Minibinder designs against H/ACA ribonucleoprotein complex subunit 2

A cysteine lies on a helix of H/ACA ribonucleoprotein complex subunit 2, among hydrophobic side chains with acidic residues to either side. This patch is the target site for an 89-residue minibinder. All structures and binding outcomes here are computed predictions, and none has been measured.

Target sequence: MVKAKKDVSIVDDSVNDGEEKTYEELLNFLNPIAKPLASKKLTKRIYKCIKKASKEKSIRRGVKEVQKFLKKGETGFVVFAGDTQPIEVMCHIPVLCEDASIPYCYVPAKQHLGAASGSKRPTCCILVKKQEGYEETYKDCVKDIKKLPASY

Starting binder sequence: VIEEIERILEVMKKRFKKDRKIRKAIDVIEKLLKFLKNGKDKKELFKEIKKAIRFFRRHRRFRRILIFVLEHLIEQVKDKYKDFKKDKK

Predicted complex (target, then binder):
Amino acid sequence: MVKAKKDVSIVDDSVNDGEEKTYEELLNFLNPIAKPLASKKLTKRIYKCIKKASKEKSIRRGVKEVQKFLKKGETGFVVFAGDTQPIEVMCHIPVLCEDASIPYCYVPAKQHLGAASGSKRPTCCILVKKQEGYEETYKDCVKDIKKLPASY
Amino acid sequence: VIEEIERILEVMKKRFKKDRKIRKAIDVIEKLLKFLKNGKDKKELFKEIKKAIRFFRRHRRFRRILIFVLEHLIEQVKDKYKDFKKDKK
């Protein structure tokens, strides 16, 4: 079934409508500075990477911890929740990322970002460190984050 | 919305007070906010918007957040004067 390759890449993305309905519904709650925003496909890939990194204890979770370790020179990529309120609690972290040349993007929902990290509580930002155990997934995320429209 | 912008700018001033480019950009945005809050002549307000746009174009390496704040503020001004015109008629 040669069409299976094309159907898998296109149809599977469309057939995940249940999660994509959730993704699209969540777009209504984005704050004005939630840019660059990960596509629904990239969002799923990011959540996979976060789950793997969390199991290897290779994430920093929350504004204070992410800020602390960015200032200490830790690298990786950073993911923000686009529905974070009030936005002033984290609006300085993107600037820290830019100063450190750390790739970053937004995903739509703090509840889903928290769940990806294994938490029942909403989470507004996560730093994902590079580790050998999920290196390919990590590199794919970084590549796609860097392709997102002009953060700088 | 205006209060949210002011809170963002306050965080930027506290966290990045030694960054002259951030400070200059904040000064431009705060001047525009002052005109918007004072309800002055719309000609003066549009003149200040043009000044802000020219400043940001001349200095293209501003932090993305400050550009988004300015864009959001300009949208608020456009909506305010659209509705104000309608109400006057």

At the start, the binder's first helix lies along target Ile87, Glu88, Cys91 and His92, while its fourth helix reaches target Pro32, Ile33 and Lys35. Every substitution is made in the binder, on the running best, which is initially the starting design.

1. Binding is evaluated for valine in place of Glu4, which is predicted to weaken it. The glutamate, in the first helix, rests against target Ile87. Valine might seem a natural partner for isoleucine, but this design has no reliable pose, so contacts cannot explain the loss. Glu4 stays.

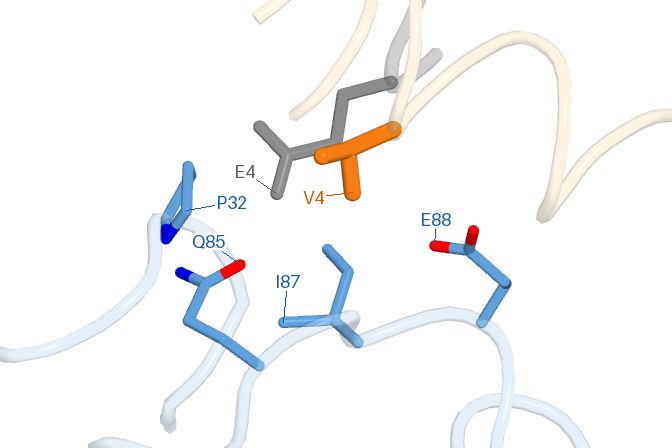
Valine in place of Glu4, laid onto the earlier pose near target Ile87 and Glu88, with the old side chain gray, the new one orange and target residues blue. Throughout, dashed lines are the polar contacts of just the one model drawn; the text goes by what most predictions agree on, which may be fewer bonds.

2. With isoleucine in place of Leu36 and tyrosine in place of Arg63, predicted binding improves. Position 36, in the second helix, has no consistent target contact either way. In the loop before the fourth helix, tyrosine trades arginine's salt bridge to target Asp99 for a hydrogen bond and lies against target Val95, Glu98 and Asp99. That broader fit is the likelier cause, though it is not isolated. Both substitutions carry forward.

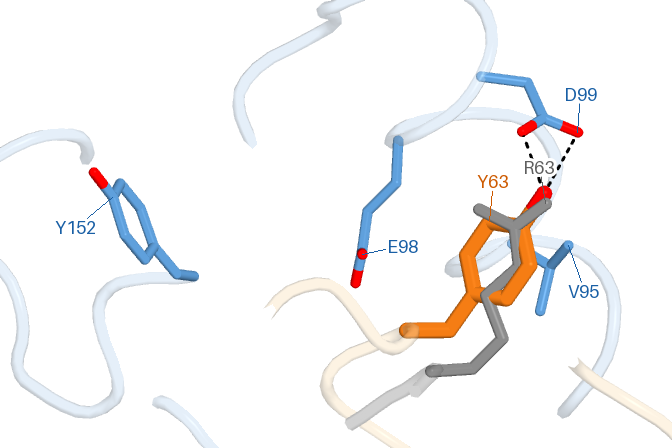
Tyrosine in place of Arg63, with target Val95, Glu98 and Asp99.

3. With tryptophan in place of Arg60, the target is predicted to be engaged about as well as by the running best. Neither side chain makes lasting contact from this loop position, which probably explains the indifference. Arg60 stays.

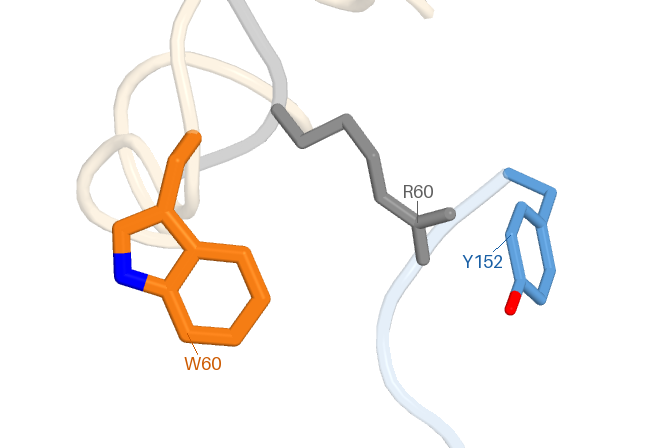
Tryptophan in place of Arg60, with target Tyr152.

4. The design with glutamine in place of Ile8 and tyrosine in place of Val11 is expected to bind far less avidly than the running best. The original first-helix residues both cover target Glu88 and Cys91, and Ile8 also reaches target Ile33 and Ile87. No dependable pose emerges. A polar amide in a greasy patch or a ring too large for the space could be responsible, and neither is kept.

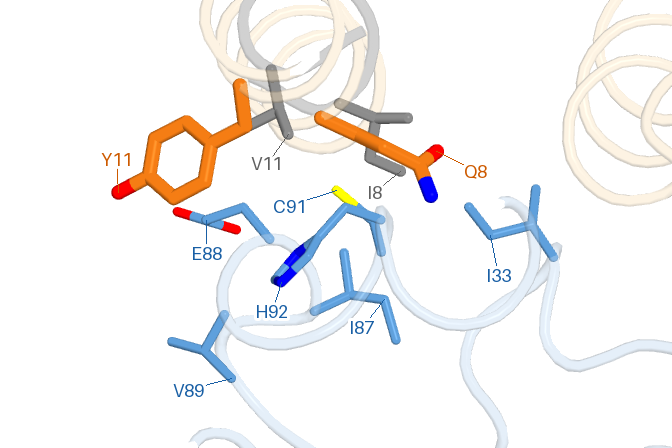
Glutamine in place of Ile8 and tyrosine in place of Val11, with target Ile87, Glu88 and Cys91.

5. Alanine in place of Tyr63 is predicted to hurt binding. It still touches target Val95 but loses Glu98 and the hydrogen bond to Asp99. This lone substitution suggests that the tyrosine's reach to the acidic pair matters, and Tyr63 stays.

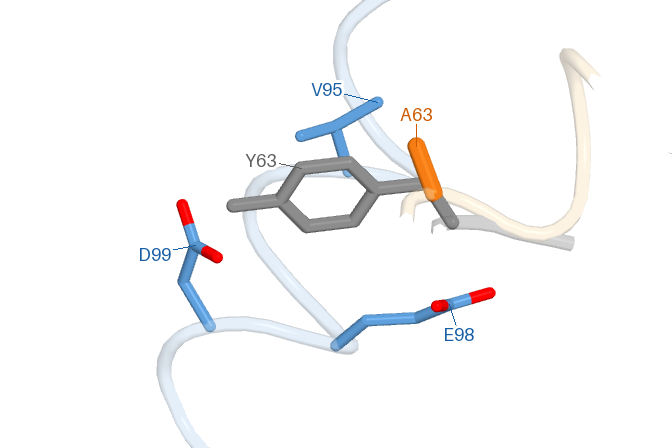
Alanine in place of Tyr63, with target Val95, Glu98 and Asp99.

6. After threonine in place of Val11, tryptophan in place of Phe62, phenylalanine in place of Tyr63 and valine in place of Glu71, predicted binding falls. Threonine preserves valine's contacts, and either ring at loop position 62 only grazes target Glu98. Phe63 lacks the hydroxyl that bonds to target Asp99 and withdraws from Val95, while Val71 loses a faint contact with target Lys35. Position 63 changes most, but blame cannot be assigned. The set is dropped.

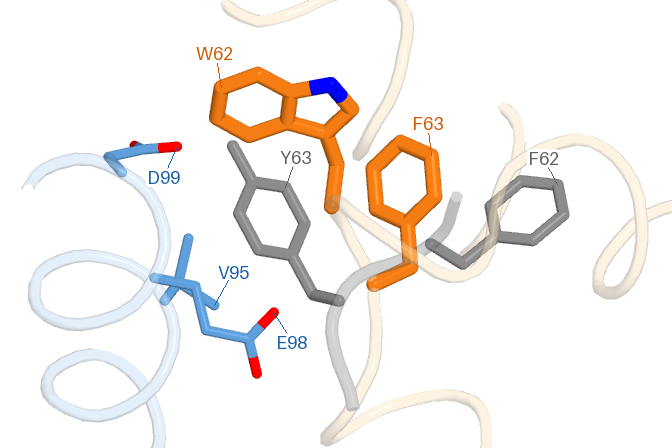
Phenylalanine in place of Tyr63 and tryptophan in place of Phe62, with target Val95, Glu98 and Asp99.

7. With phenylalanine in place of Ile2, leucine in place of Ile8, arginine in place of Asp19 and tryptophan in place of His72, the modelled binding is better than that of the running best. Position 2 stays off the target. Leu8 keeps target Ile33, Ile87 and Cys91 but leaves Glu88, and Trp72 meets target Pro32 as histidine does. Arg19, in the loop after the first helix, gains a salt bridge to target Asp99. Replacing a like charge with an opposite one plausibly helps, though the credit is shared. All four carry forward.

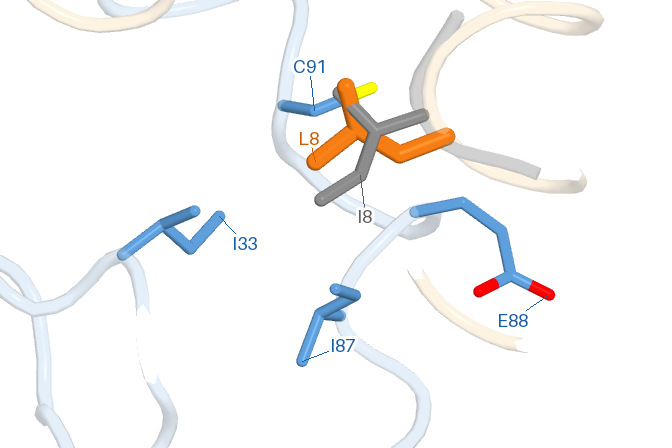
Leucine in place of Ile8, with target Ile33, Ile87, Glu88 and Cys91.

8. The design with asparagine in place of Arg64 should, by prediction, bind more avidly than the running best. At the start of the fourth helix, asparagine keeps arginine's contact and backbone hydrogen bond with target Glu98. It gives up target Pro36 and Tyr104 and adds a hydrogen bond to the backbone of target Ala150. A short polar side chain seems to fit here better than a long charged one. Asn64 carries forward.

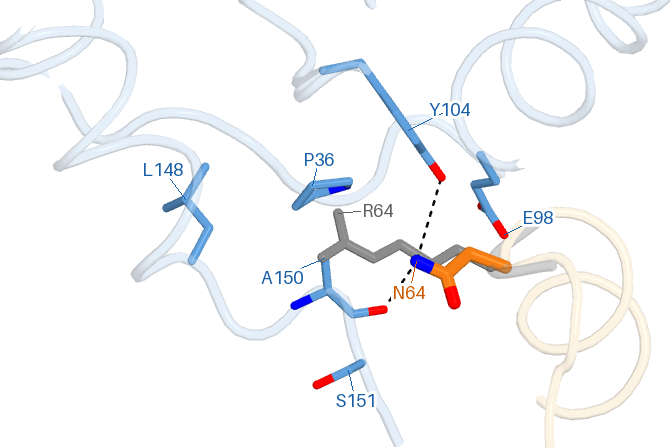
Asparagine in place of Arg64, with target Pro36, Glu98, Tyr104 and Ala150.

9. Binding is evaluated for lysine in place of Arg19, tyrosine in place of Arg61 and phenylalanine in place of Tyr63, which together are predicted to weaken it greatly. Lysine retains the salt bridge to target Asp99, and loop position 61 has no regular partner before or after. Phe63 keeps the ring contacts but cannot hydrogen bond to Asp99, and binder Asn64 loses its bond to target Ala150. These losses may contribute, though contacts hardly explain so large a drop. None is kept.

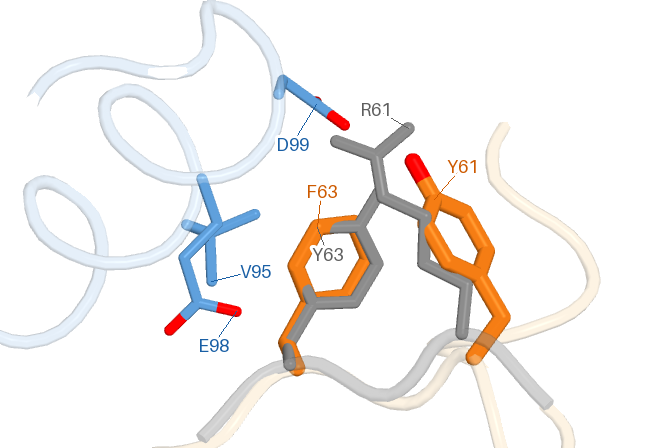
Phenylalanine in place of Tyr63 and tyrosine in place of Arg61, with target Val95, Glu98 and Asp99.

10. After tyrosine in place of Ile22, predicted binding drops sharply. The isoleucine, in the second helix, only brushes target Val95. Tyrosine hydrogen bonds to target Asp99, but binder Arg19 loses its bridge to that residue and binder Phe16 leaves target His92. The larger side chain appears to disturb its neighbours, so Ile22 stays.

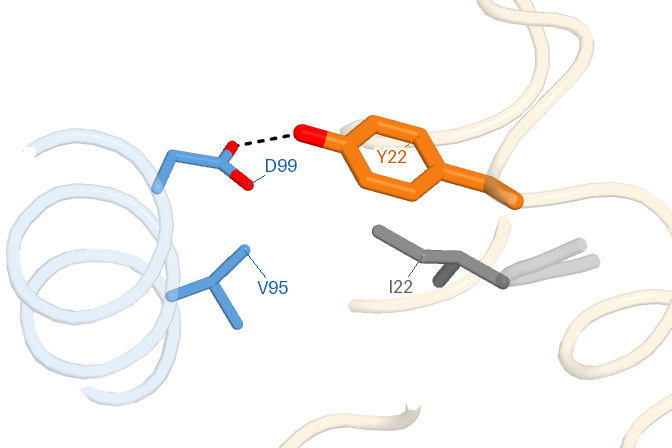
Tyrosine in place of Ile22, with target Val95 and Asp99.

11. With glutamine in place of Met12, alanine in place of Arg15 and lysine in place of Phe68, the target is predicted to be engaged far worse than by the running best. Gln12 exchanges methionine's cover of target Cys91 and His92 for a hydrogen bond to the Cys91 backbone. Ala15 loses arginine's hydrogen bonds to target Gln67 and His92. Lys68 still meets target Lys35, now bringing like charges together. Any of these could cost binding, and all are discarded.

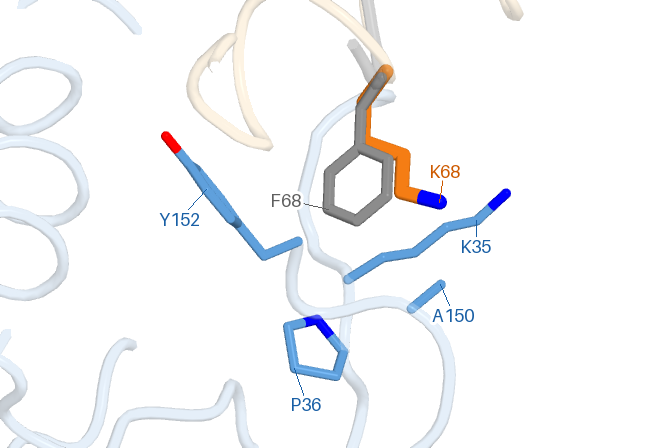
Lysine in place of Phe68, with target Lys35, Pro36 and Ala150.

12. The design with threonine in place of Val11, tyrosine in place of Arg15 and glutamate in place of Asp27 is expected to bind more avidly than the running best. Threonine, similar in shape to valine, keeps target Glu88 and Cys91, and position 27 in the second helix stays clear of the target. Tyr15 lies against target His92 without arginine's hydrogen bonds, suggesting that covering the histidine is enough. Elsewhere, binder Arg61 meets target Tyr152, Phe68 reaches target Ile33 and Glu71 forms a salt bridge with target Lys35. No substitution can be credited alone, and all three carry forward.

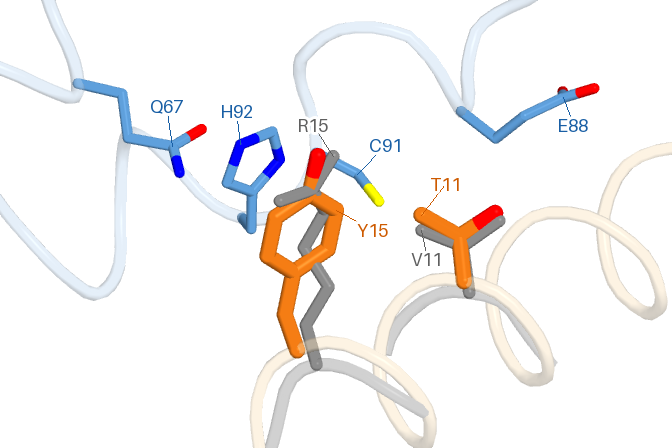
Threonine in place of Val11 and tyrosine in place of Arg15, with target Gln67, Glu88, Cys91 and His92.

13. Leucine in place of Met12 together with phenylalanine in place of Ile65 is predicted to hurt binding. Leucine preserves the contacts with target Cys91 and His92. In the fourth helix, Phe65 keeps target Ile33 and Cys91 and adds Pro94, Val95 and a backbone hydrogen bond to Glu98, while binder Arg61 loses target Tyr152. The contacts give no clear reason for the decline. Neither is kept.

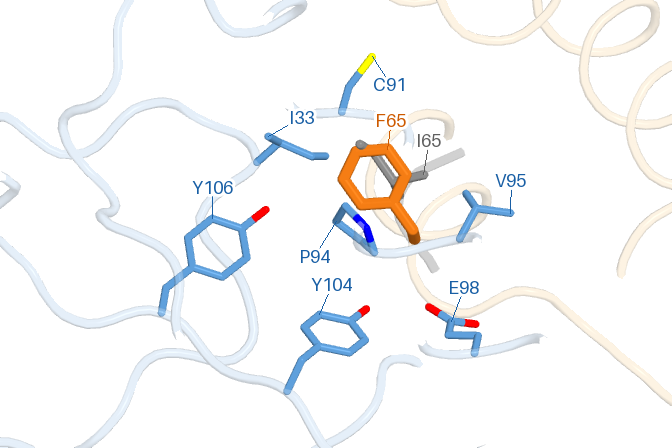
Phenylalanine in place of Ile65, with target Ile33, Cys91, Pro94, Val95 and Glu98.

14. After tyrosine in place of Ile22, arginine in place of Ile53 and phenylalanine in place of Ile65, predicted binding is reduced. Tyr22 only skims target Val95 and Asp99, and position 53 in the third helix remains off the interface. Phe65 again spreads over more surface, but binder Thr11, Phe16 and Phe68 lose target Glu88, His92 and Ile33, respectively. The added bulk may unsettle the fit. The set is dropped.

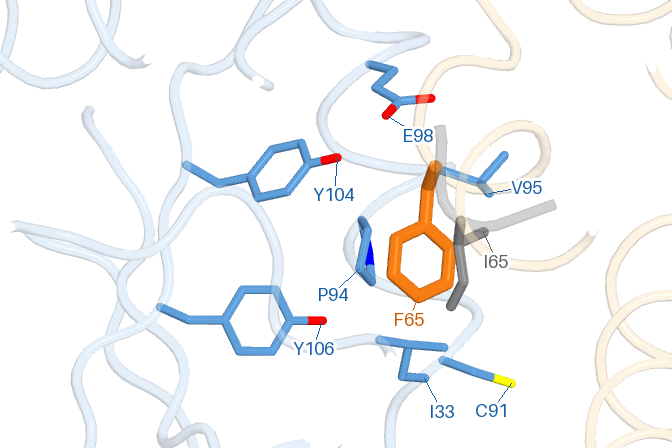
Phenylalanine in place of Ile65, with target Ile33, Cys91, Pro94 and Val95.

15. With phenylalanine in place of Arg19, modelled binding is far worse than that of the running best. The salt bridge to target Asp99 disappears and the ring finds no partner. Binder Phe16, Phe68 and Trp72 also lose contacts, which suggests that the charge pair helps seat the wider interface. Arg19 stays.

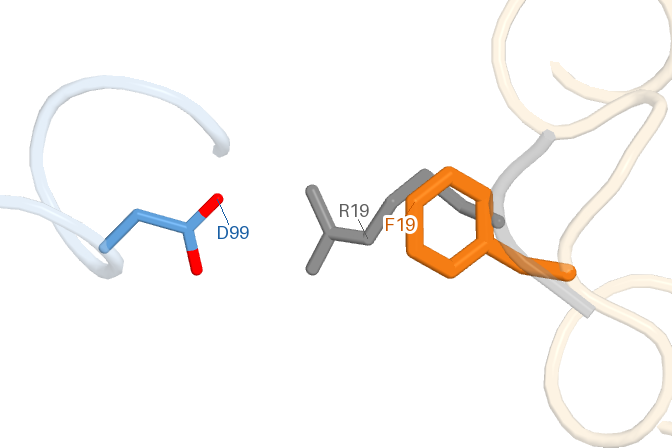
Phenylalanine in place of Arg19, with target Asp99.

16. The design with valine in place of Phe68 is expected to bind less avidly than the running best. Valine still touches target Ile33 and Lys35 but falls short of Ala150, and binder Glu71 loses its bridge to Lys35. The ring probably fills this part of the fourth helix's interface better, so Phe68 stays.

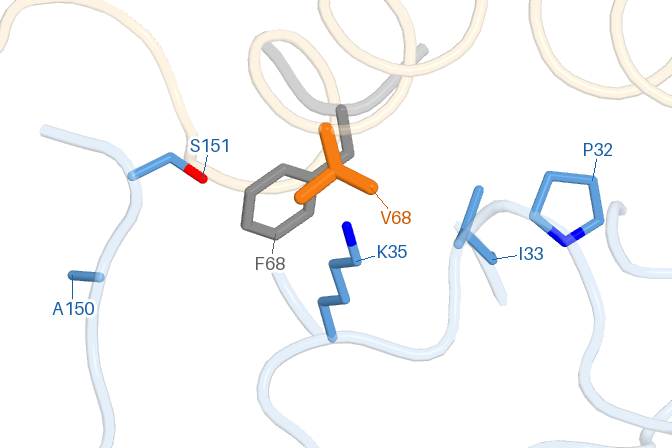
Valine in place of Phe68, with target Ile33, Lys35 and Ala150.

17. Binding is evaluated for glutamine in place of Glu71, which is predicted to weaken it. The salt bridge from the fourth helix to target Lys35 shrinks to a glancing contact. Since the two side chains are similar in size, the lost charge is the likely cause. Glu71 stays.

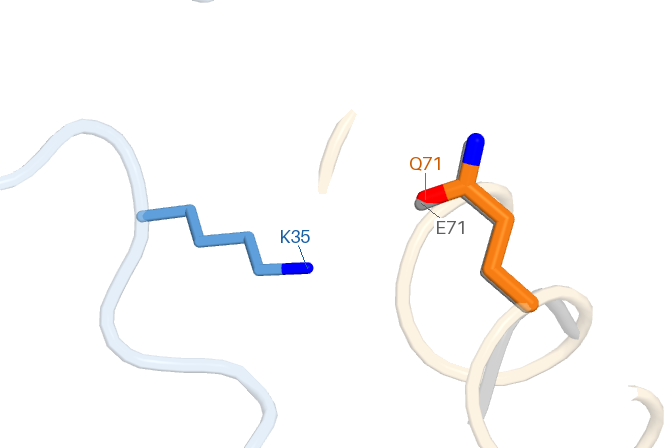
Glutamine in place of Glu71, with target Lys35.

18. After tyrosine in place of Ile22, phenylalanine in place of Ile65 and glutamine in place of Glu71, predicted binding falls steeply. Tyr22 hydrogen bonds to target Asp99, and Phe65 extends as far as target Tyr106. However, Gln71 gives up the bridge to target Lys35, and binder Thr11 and Phe16 leave target Glu88 and His92. The substitutions at 22 and 71 each lower predicted binding alone, and the extra contacts apparently do not compensate. None is kept.

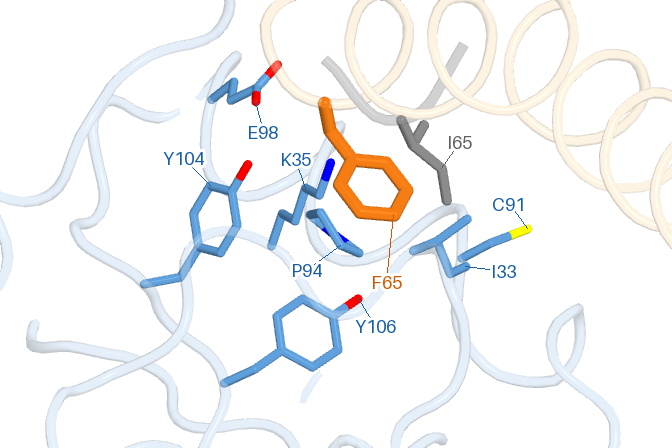
Phenylalanine in place of Ile65, with target Ile33, Cys91, Pro94 and Tyr106.

The overall best is design 12, which combines its own substitutions with those of designs 2, 7 and 8. It is predicted to bind far better than the starting design, with a confidently modelled interface.

Final binder sequence: VFEEIERLLETMKKYFKKRRKIRKAIEVIEKLLKFIKNGKDKKELFKEIKKAIRFFRRHRRFYNILIFVLEWLIEQVKDKYKDFKKDKK

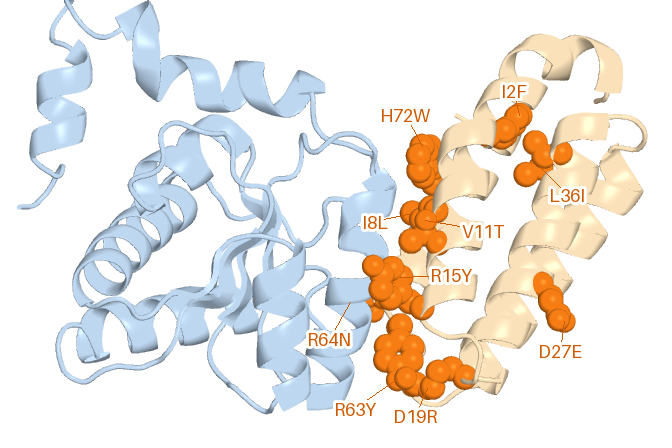
The whole final complex, with the target pale blue, the binder pale orange and side chains that differ from the start as orange spheres.

The predictions favor a binder that surrounds target Cys91 with modestly sized, mostly hydrophobic side chains: leucine at 8, threonine or valine at 11, methionine at 12 and isoleucine at 65. Aromatic rings cover the flanks, with Tyr15 and Phe16 on target His92, and Phe68 and Trp72 on the loop holding target Ile33. Most of these choices are tested only in combination or left unchanged.

Single substitutions give firmer support to Phe68 and the polar contacts. The predictions favor arginine at 19 and tyrosine at 63 for target Asp99, asparagine at 64 for target Glu98 and the Ala150 backbone, and glutamate at 71 for target Lys35. They argue against removing those charges, trimming 63 or 68, and putting valine at 4 or tyrosine at 22. Every design with phenylalanine at 63 or 65, or glutamine at 8 or 12, also fares worse, though always alongside other substitutions. New contacts that come at the expense of established ones are no guarantee of better predicted binding.